User: The target is an antibiotic biosynthesis monooxygenase from Actinomycetota, and the design is an 85-residue minibinder.

Target sequence: MFAVARFTTASISPWSEDELRRHARRALELLAGRPGYLSGRFGVATDQDFDRAGGSIPNSVYALLTEWENVGSYRRALSGFEIKMEVVPLLSRALDEPGGFEEIALTAESD

Starting binder: GDEEIRQRLKREEAFLARVLRKGSVSDADLARAFAGADWIRANREAITRLMATDPEVAAHVERWQAAYARVVALYKKQQRERRRQ

Predicted complex (target, then binder):
Amino acid sequence: MFAVARFTTASISPWSEDELRRHARRALELLAGRPGYLSGRFGVATDQDFDRAGGSIPNSVYALLTEWENVGSYRRALSGFEIKMEVVPLLSRALDEPGGFEEIALTAESD
Amino acid sequence: GDEEIRQRLKREEAFLARVLRKGSVSDADLARAFAGADWIRANREAITRLMATDPEVAAHVERWQAAYARVVALYKKQQRERRRQ
Repeated sequence: MFAVARFTTASISPWSEDELRRHARRALELLAGRPGYLSGRFGVATDQDFDRAGGSIPNSVYALLTEWENVGSYRRALSGFEIKMEVVPLLSRALDEPGGFEEIALTAESD
Repeated sequence: GDEEIRQRLKREEAFLARVLRKGSVSDADLARAFAGADWIRANREAITRLMATDPEVAAHVERWQAAYARVVALYKKQQRERRRQ
């Protein structure tokens, strides 16, 4: 399974972009120590510049992506005290979107 | 000091409880909730130390965490309802 949280300049207010990066780095460090963690990454969208008008839409969109053995390990990882102090404030600023995904195998059948 | 941290934790919890009793979350309420969470994170070492020796502090932190999650969820639910209108 994998989890995705997306952020904009507006959704992280009053954090700066640098503060978002520090929070994302710390979140990945803490989550990496949890049972069932497979991987994590943080990135910025590459395709926003041509869709904005008038400055009401943020110039940058960010994503935090983590992979886990299963949904149970992900849920347990978010239940610790330190995680709730360090990671939940970040995740609470995420856009209101589906965050957890069960992986669908995309393999062709063979004879 | 420790007493200042105890008093701030109580204020953060009370604020969120007040918002939940009101049943709606304004943009200002959310910003205030976020500021409180940032303060707790900034003081996490002192709070952790107090929780280890003071069950009342541990209880305040637990209630604050639950209330914070509810306030954020309520705000996002309100935003979804506005988008439908």

What is the site like?

Model: It is mostly helical. The target offers nonpolar surface at Phe81, Met85, Val88 and Pro89, among the polar or charged Lys84, Glu86, Ser92 and Arg93. Its His23 and Arg26 lie alongside, and its loops contribute Trp15, Ala94 and Asp96. The binder meets this surface with helices 2 and 3. All structures and changes in binding discussed here are computed predictions, with no measurement to confirm them.

User: Take the starting binder as the incumbent, the design to beat. What does mutating its Tyr68 to Ala do?

Model: Predicted affinity decreases sharply. Tyr68, on helix 3, rests against the target's Ser92 and hydrogen-bonds to it. Alanine has neither ring nor hydroxyl, and the candidate cannot be placed reliably on the target. This mutation alone cannot tell us which loss matters.

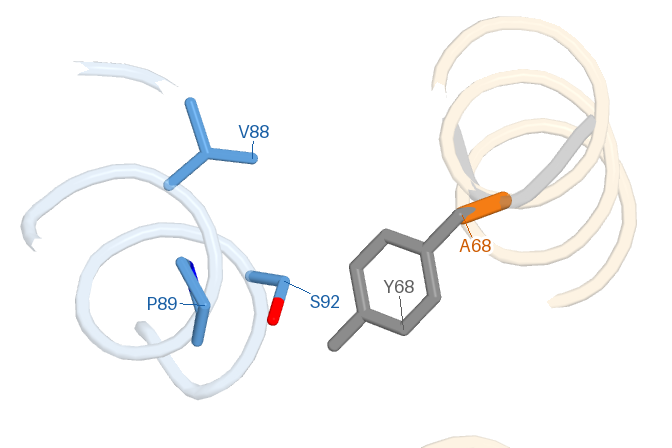
Binder Tyr68 to Ala beside target Val88, Pro89 and Ser92, with the old side chain gray, the new one orange and target residues blue. Dashes in these pictures mark polar contacts in a single prediction; some don't hold up in repeat predictions, and the text doesn't count them.

User: What about Asp38 to Glu, Val61 to Ile and Lys76 to His together?

Model: That candidate is predicted to bind much more weakly. On helix 2, Asp38 hydrogen-bonds to target Trp15 and forms a salt bridge with target Arg93. On helix 3, Val61 grazes target Phe81 and Met85, while Lys76 hydrogen-bonds to the target backbone at Ser92 and Ala94. A longer acid or a shorter histidine could misalign the polar contacts, but the new arrangement is uncertain and no single mutation can be blamed.

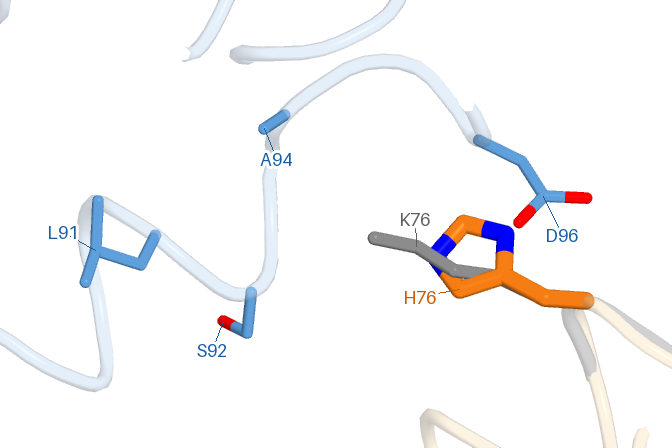
Binder Lys76 to His, overlaid on the incumbent's pose, with target Leu91, Ser92, Ala94 and Asp96.

User: How does Tyr68 to Thr fare?

Model: It is expected to reduce affinity greatly, and no dependable bound structure emerges. Threonine offers a hydroxyl, but on a short, branched side chain that probably cannot fill the space tyrosine occupies against target Ser92.

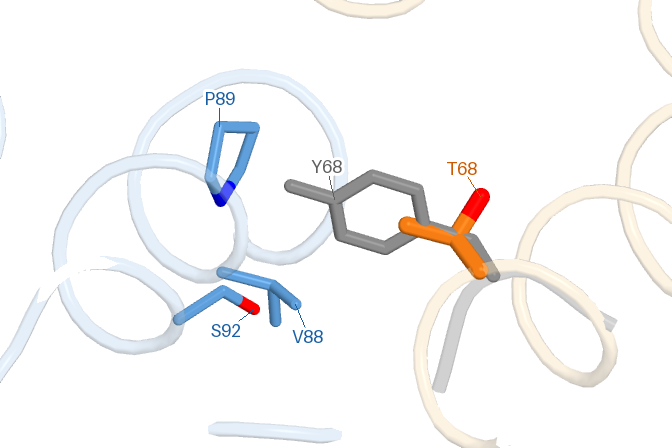
Binder Tyr68 to Thr near target Val88, Pro89 and Ser92.

User: And Val72 to Leu?

Model: There is a large decrease in predicted affinity. Val72 sits a turn along helix 3 from Tyr68 and also lies against target Ser92. Leucine is similarly nonpolar but longer and differently branched, so it may not fit where the two proteins come close. That remains an inference, since the candidate's placement is unresolved.

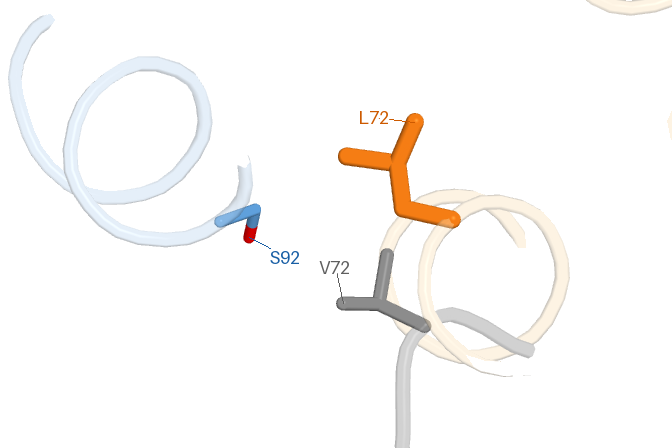
Binder Val72 to Leu beside target Ser92.

User: Suppose we combine Arg41 to Phe, Gln65 to Arg and Lys76 to Phe.

Model: Much weaker binding is predicted, with no trustworthy picture of the complex. In the incumbent, Arg41 on helix 2 touches target His23 and pairs with target Glu86, and Gln65 on helix 3 leans on target Lys84. Phenylalanine can supply neither that salt bridge nor the hydrogen bonds of binder Lys76, and arginine at 65 would put positive charge near a lysine. Any of these could contribute.

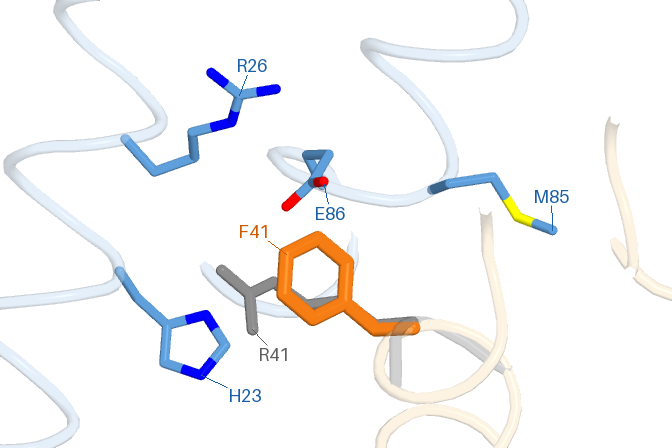
Binder Arg41 to Phe, overlaid on the incumbent's pose, with target His23, Arg26, Met85 and Glu86.

User: What happens with Lys76 to Arg alone?

Model: Predicted affinity is essentially unchanged, so the starting binder remains the incumbent. Like lysine, arginine hydrogen-bonds to the backbone of target Ser92 and Ala94 and lies against Asp96. Both are long, positive hydrogen-bond donors, which appears to suit this spot.

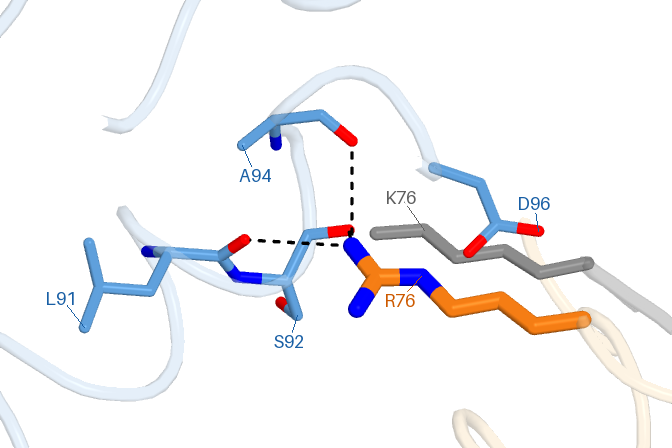
Binder Lys76 to Arg with target Leu91, Ser92, Ala94 and Asp96.

User: And Val61 to Phe?

Model: Predicted affinity increases greatly, and this candidate becomes the incumbent. Where valine only skims target Phe81 and Met85, phenylalanine settles against both and against Lys84. The larger ring plausibly fills an underused hydrophobic space.

Other contacts shift too. Binder Arg41 and Arg44 now touch target Met85, binder Glu62 forms a salt bridge with target Lys84, and binder Arg44 is no longer close to the like charge of target Arg26.

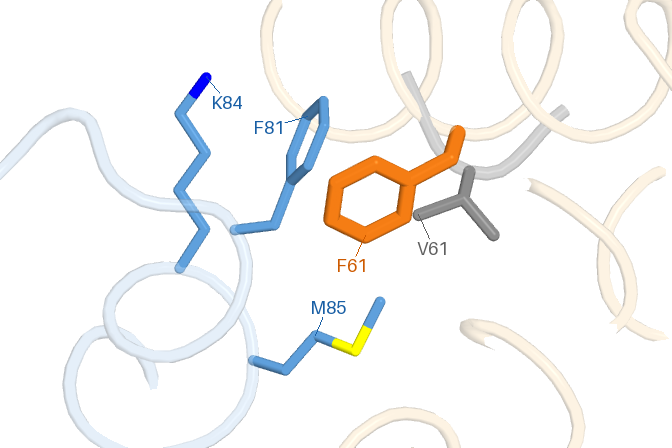
Binder Val61 to Phe with target Phe81, Lys84 and Met85.

User: From there, what do Met51 to Ala, Ala58 to His and Ala69 to Val do?

Model: Together they are expected to enhance affinity, and all three are carried forward. Position 51 on helix 2 still touches target Phe81 despite shrinking. On helix 3, His58 reaches that same ring and Val69 brushes target Val88, where neither alanine makes a lasting contact.

Binder Tyr68 trades contact with target Val88 for Pro89, while binder Phe34 and Arg41 lose touch with target Ser92 and Met85, respectively. Histidine may help by further enclosing target Phe81, but its share cannot be separated from the others.

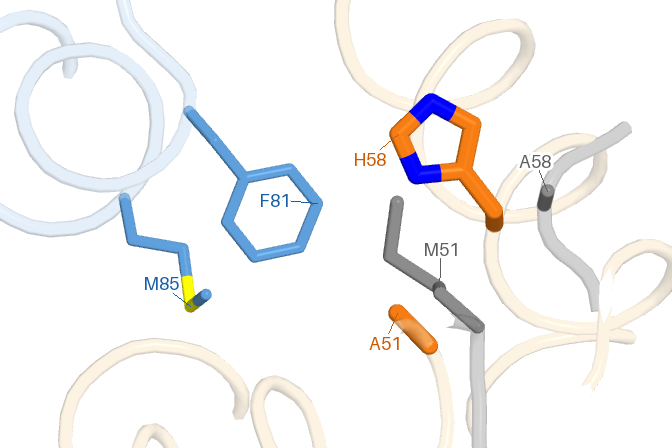
Binder Met51 to Ala and Ala58 to His with target Phe81 and Met85.

User: How about Phe34 to Leu, Phe61 to Ile and Lys76 to Gln?

Model: This candidate is predicted to bind far more weakly than the incumbent. Leu34 on helix 2 preserves contact with target Arg93. Ile61 keeps target Phe81 and Met85 but loses Lys84. Gln76 retains the backbone hydrogen bond to target Ala94, giving up the one to Ser92 and the contact with Asp96.

Binder Asp38 also loses its polar links to target Trp15 and Arg93, while binder Arg44 and Thr48 pick up target Glu82. This suggests a shifted interface, with no one mutation identifiable as the cause.

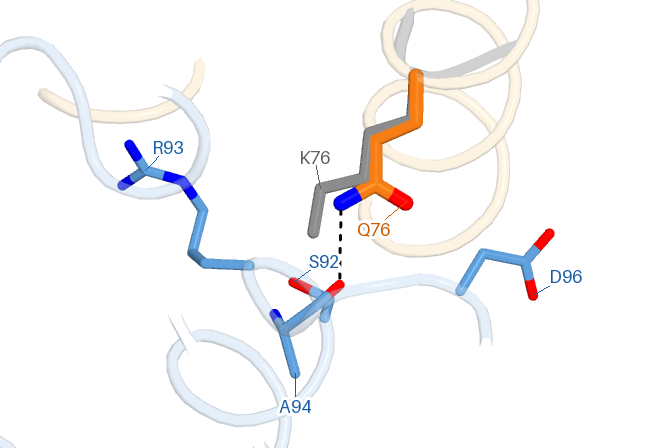
Binder Lys76 to Gln, with the earlier binder overlaid on the new pose, near target Ser92, Arg93, Ala94 and Asp96.

User: What is predicted for Ala37 to Trp, Arg44 to Leu and Phe61 to Arg?

Model: A steep decrease in predicted affinity. On helix 2, Ala37 lies against target Pro89, where tryptophan may be too bulky, and Arg44 makes a salt bridge with target Glu86 that leucine cannot form. Arginine at 61 would bring charge into the patch around target Phe81 and Met85, beside the positive Lys84. Without a reliable bound structure, these remain possibilities.

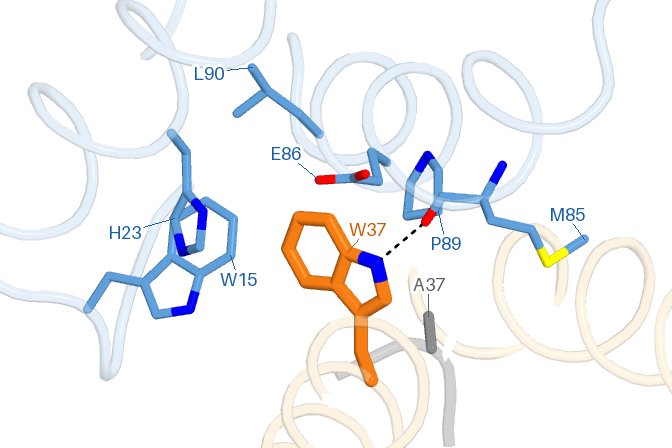
Binder Ala37 to Trp with target Trp15, His23, Met85, Glu86, Pro89 and Leu90.

User: What does Arg80 to Tyr do?

Model: It is expected to reduce affinity substantially. Arg80, near the end of helix 3, lies against target Asp96 and forms a salt bridge with it. The neutral tyrosine finds no stable partner, and binder Thr48 also loses contact with target Phe81. The missing charge pair is the simplest explanation.

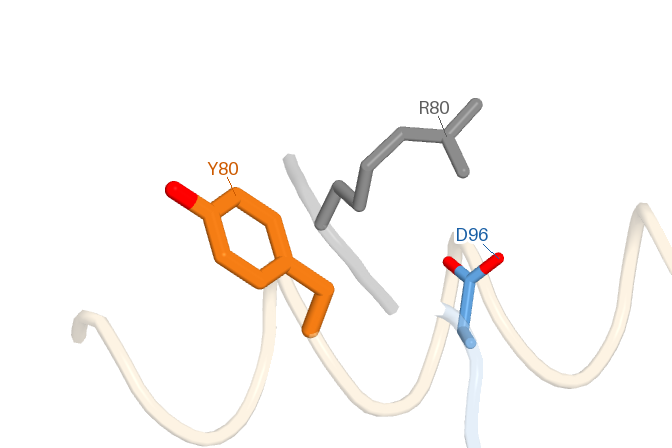
Binder Arg80 to Tyr with target Asp96.

User: And Tyr68 to Phe?

Model: The candidate is predicted to bind more tightly and becomes the incumbent. The ring stays against target Pro89 and Ser92, although the hydrogen bond to Ser92 goes with the hydroxyl. Binder Phe34 regains target Ser92, and binder Arg41 gains a hydrogen bond to target His23 while losing its packing against Glu86. The ring therefore seems to be the useful part of tyrosine. The hydroxyl may cost more to remove from water than its hydrogen bond repays.

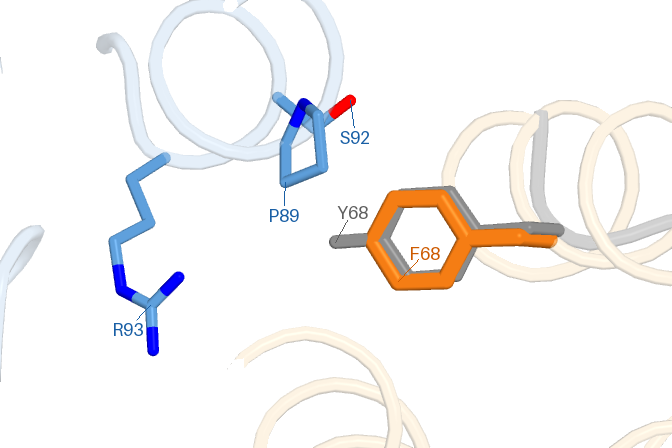
Binder Tyr68 to Phe with target Pro89, Ser92 and Arg93.

User: How does Arg80 to Ile compare with that incumbent?

Model: Predicted affinity decreases markedly. Isoleucine makes only glancing contact with target Asp96 and cannot pair with its charge. Farther away, binder Arg41 loses its hydrogen bond to target His23 and its salt bridge with Glu86, though it now packs against that glutamate. With aromatic and aliphatic replacements both disfavored, position 80 probably depends on positive charge and reach.

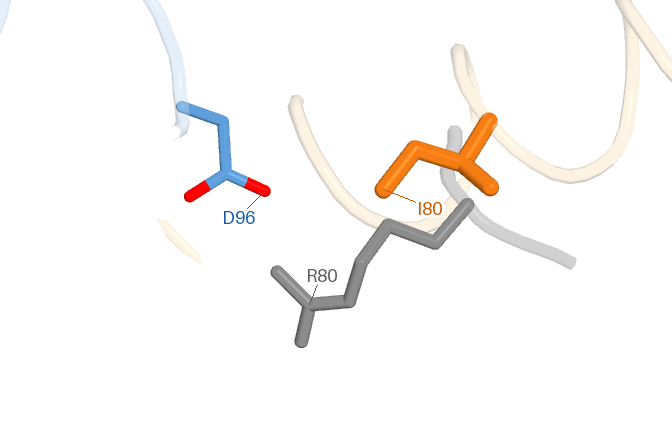
Binder Arg80 to Ile with target Asp96.

User: What about Phe68 to Ala?

Model: Far weaker binding is predicted, and the candidate has no well-defined position on the target. A methyl group presumably cannot cover target Pro89 and Ser92 as the ring does, in line with the earlier alanine result.

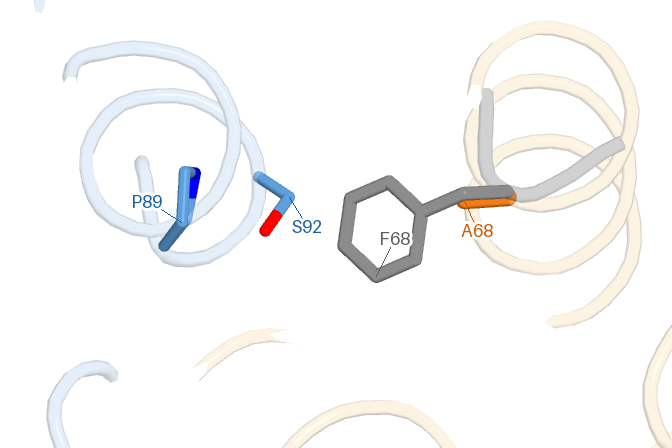
Binder Phe68 to Ala beside target Pro89 and Ser92.

User: And Phe68 to Lys?

Model: This mutation is expected to reduce affinity greatly. Lysine hydrogen-bonds to target Ser92 but gives up the ring's packing against Pro89 and Ser92. Binder Lys76 also loses its hydrogen bond to the target's Ser92 backbone, and binder Arg41 its bond to target His23. A hydrogen bond from position 68 is apparently no substitute for a broad nonpolar face.

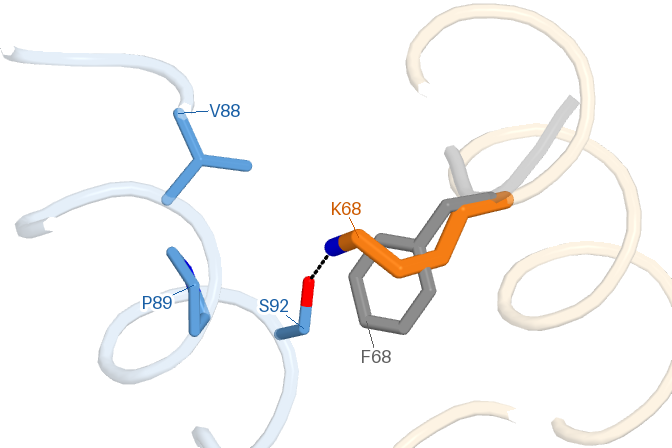
Binder Phe68 to Lys with target Val88, Pro89 and Ser92.

User: What does Lys76 to Arg do in the present incumbent?

Model: Predicted affinity holds about level, and lysine stays. Arginine again reproduces the backbone hydrogen bonds to target Ser92 and Ala94 and the contact with Asp96, so the two residues look interchangeable in both backgrounds.

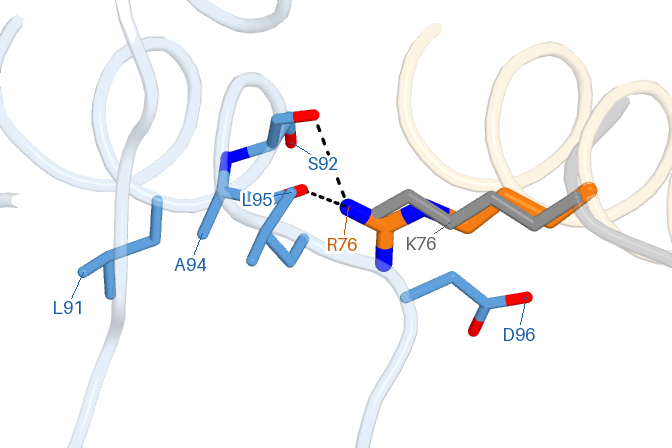
Binder Lys76 to Arg with target Leu91, Ser92, Ala94, Leu95 and Asp96.

User: And Val72 to Glu?

Model: The candidate is predicted to bind much more weakly, so the incumbent stands. Valine's compact contact with target Ser92 would have to be made by a longer, charged side chain, and no convincing complex results. Since leucine also fares poorly, size or shape may matter here, beyond any cost of burying charge.

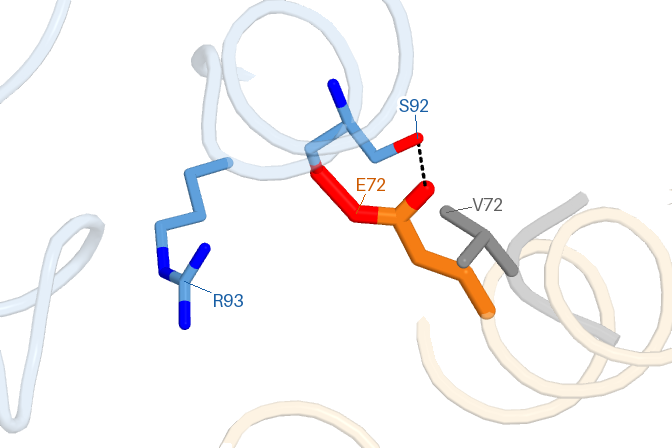
Binder Val72 to Glu with target Ser92 and Arg93.

User: Which design is best overall?

Model: The one carrying Met51 to Ala, Ala58 to His, Val61 to Phe, Tyr68 to Phe and Ala69 to Val. It is predicted to bind far more tightly than the starting binder, and its interface is modelled with confidence.

Final sequence: GDEEIRQRLKREEAFLARVLRKGSVSDADLARAFAGADWIRANREAITRLAATDPEVHAHFERWQAAFVRVVALYKKQQRERRRQ

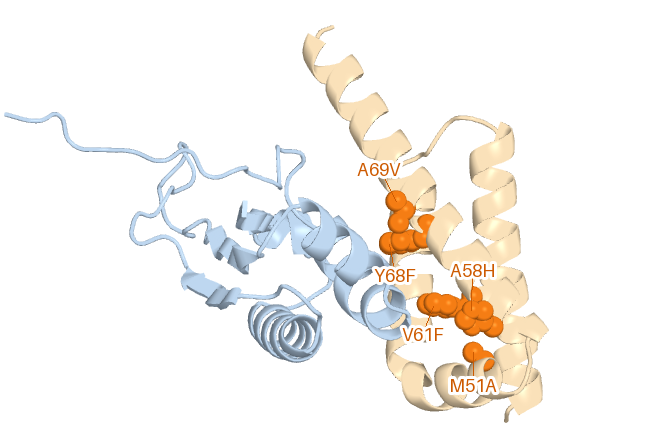
The whole final complex, with the target pale blue, the binder pale orange and side chains that differ from the start as orange spheres.

User: So what does this target want from a binder?

Model: The predictions favor phenylalanine at two places on helix 3: position 61, against target Phe81, Lys84 and Met85, and position 68, against target Pro89 and Ser92. Farther along, they favor a compact valine at 72, lysine or arginine at 76 to reach the target backbone, and arginine at 80 to pair with target Asp96. Binder Ala51, His58 and Val69 are supported only as a group.

On helix 2, the favored design keeps Phe34 against target Ser92 and Arg93, a small Ala37 against target Pro89, Asp38 paired with target Arg93, and Arg41 and Arg44 paired with target Glu86. Those positions change only in combinations, so their individual importance is less certain.

The predictions argue against small or charged residues at binder position 68, longer side chains such as leucine or glutamate at 72, and neutral replacements at 80. Combinations that put anything other than lysine or arginine at 76 are also disfavored among these candidates.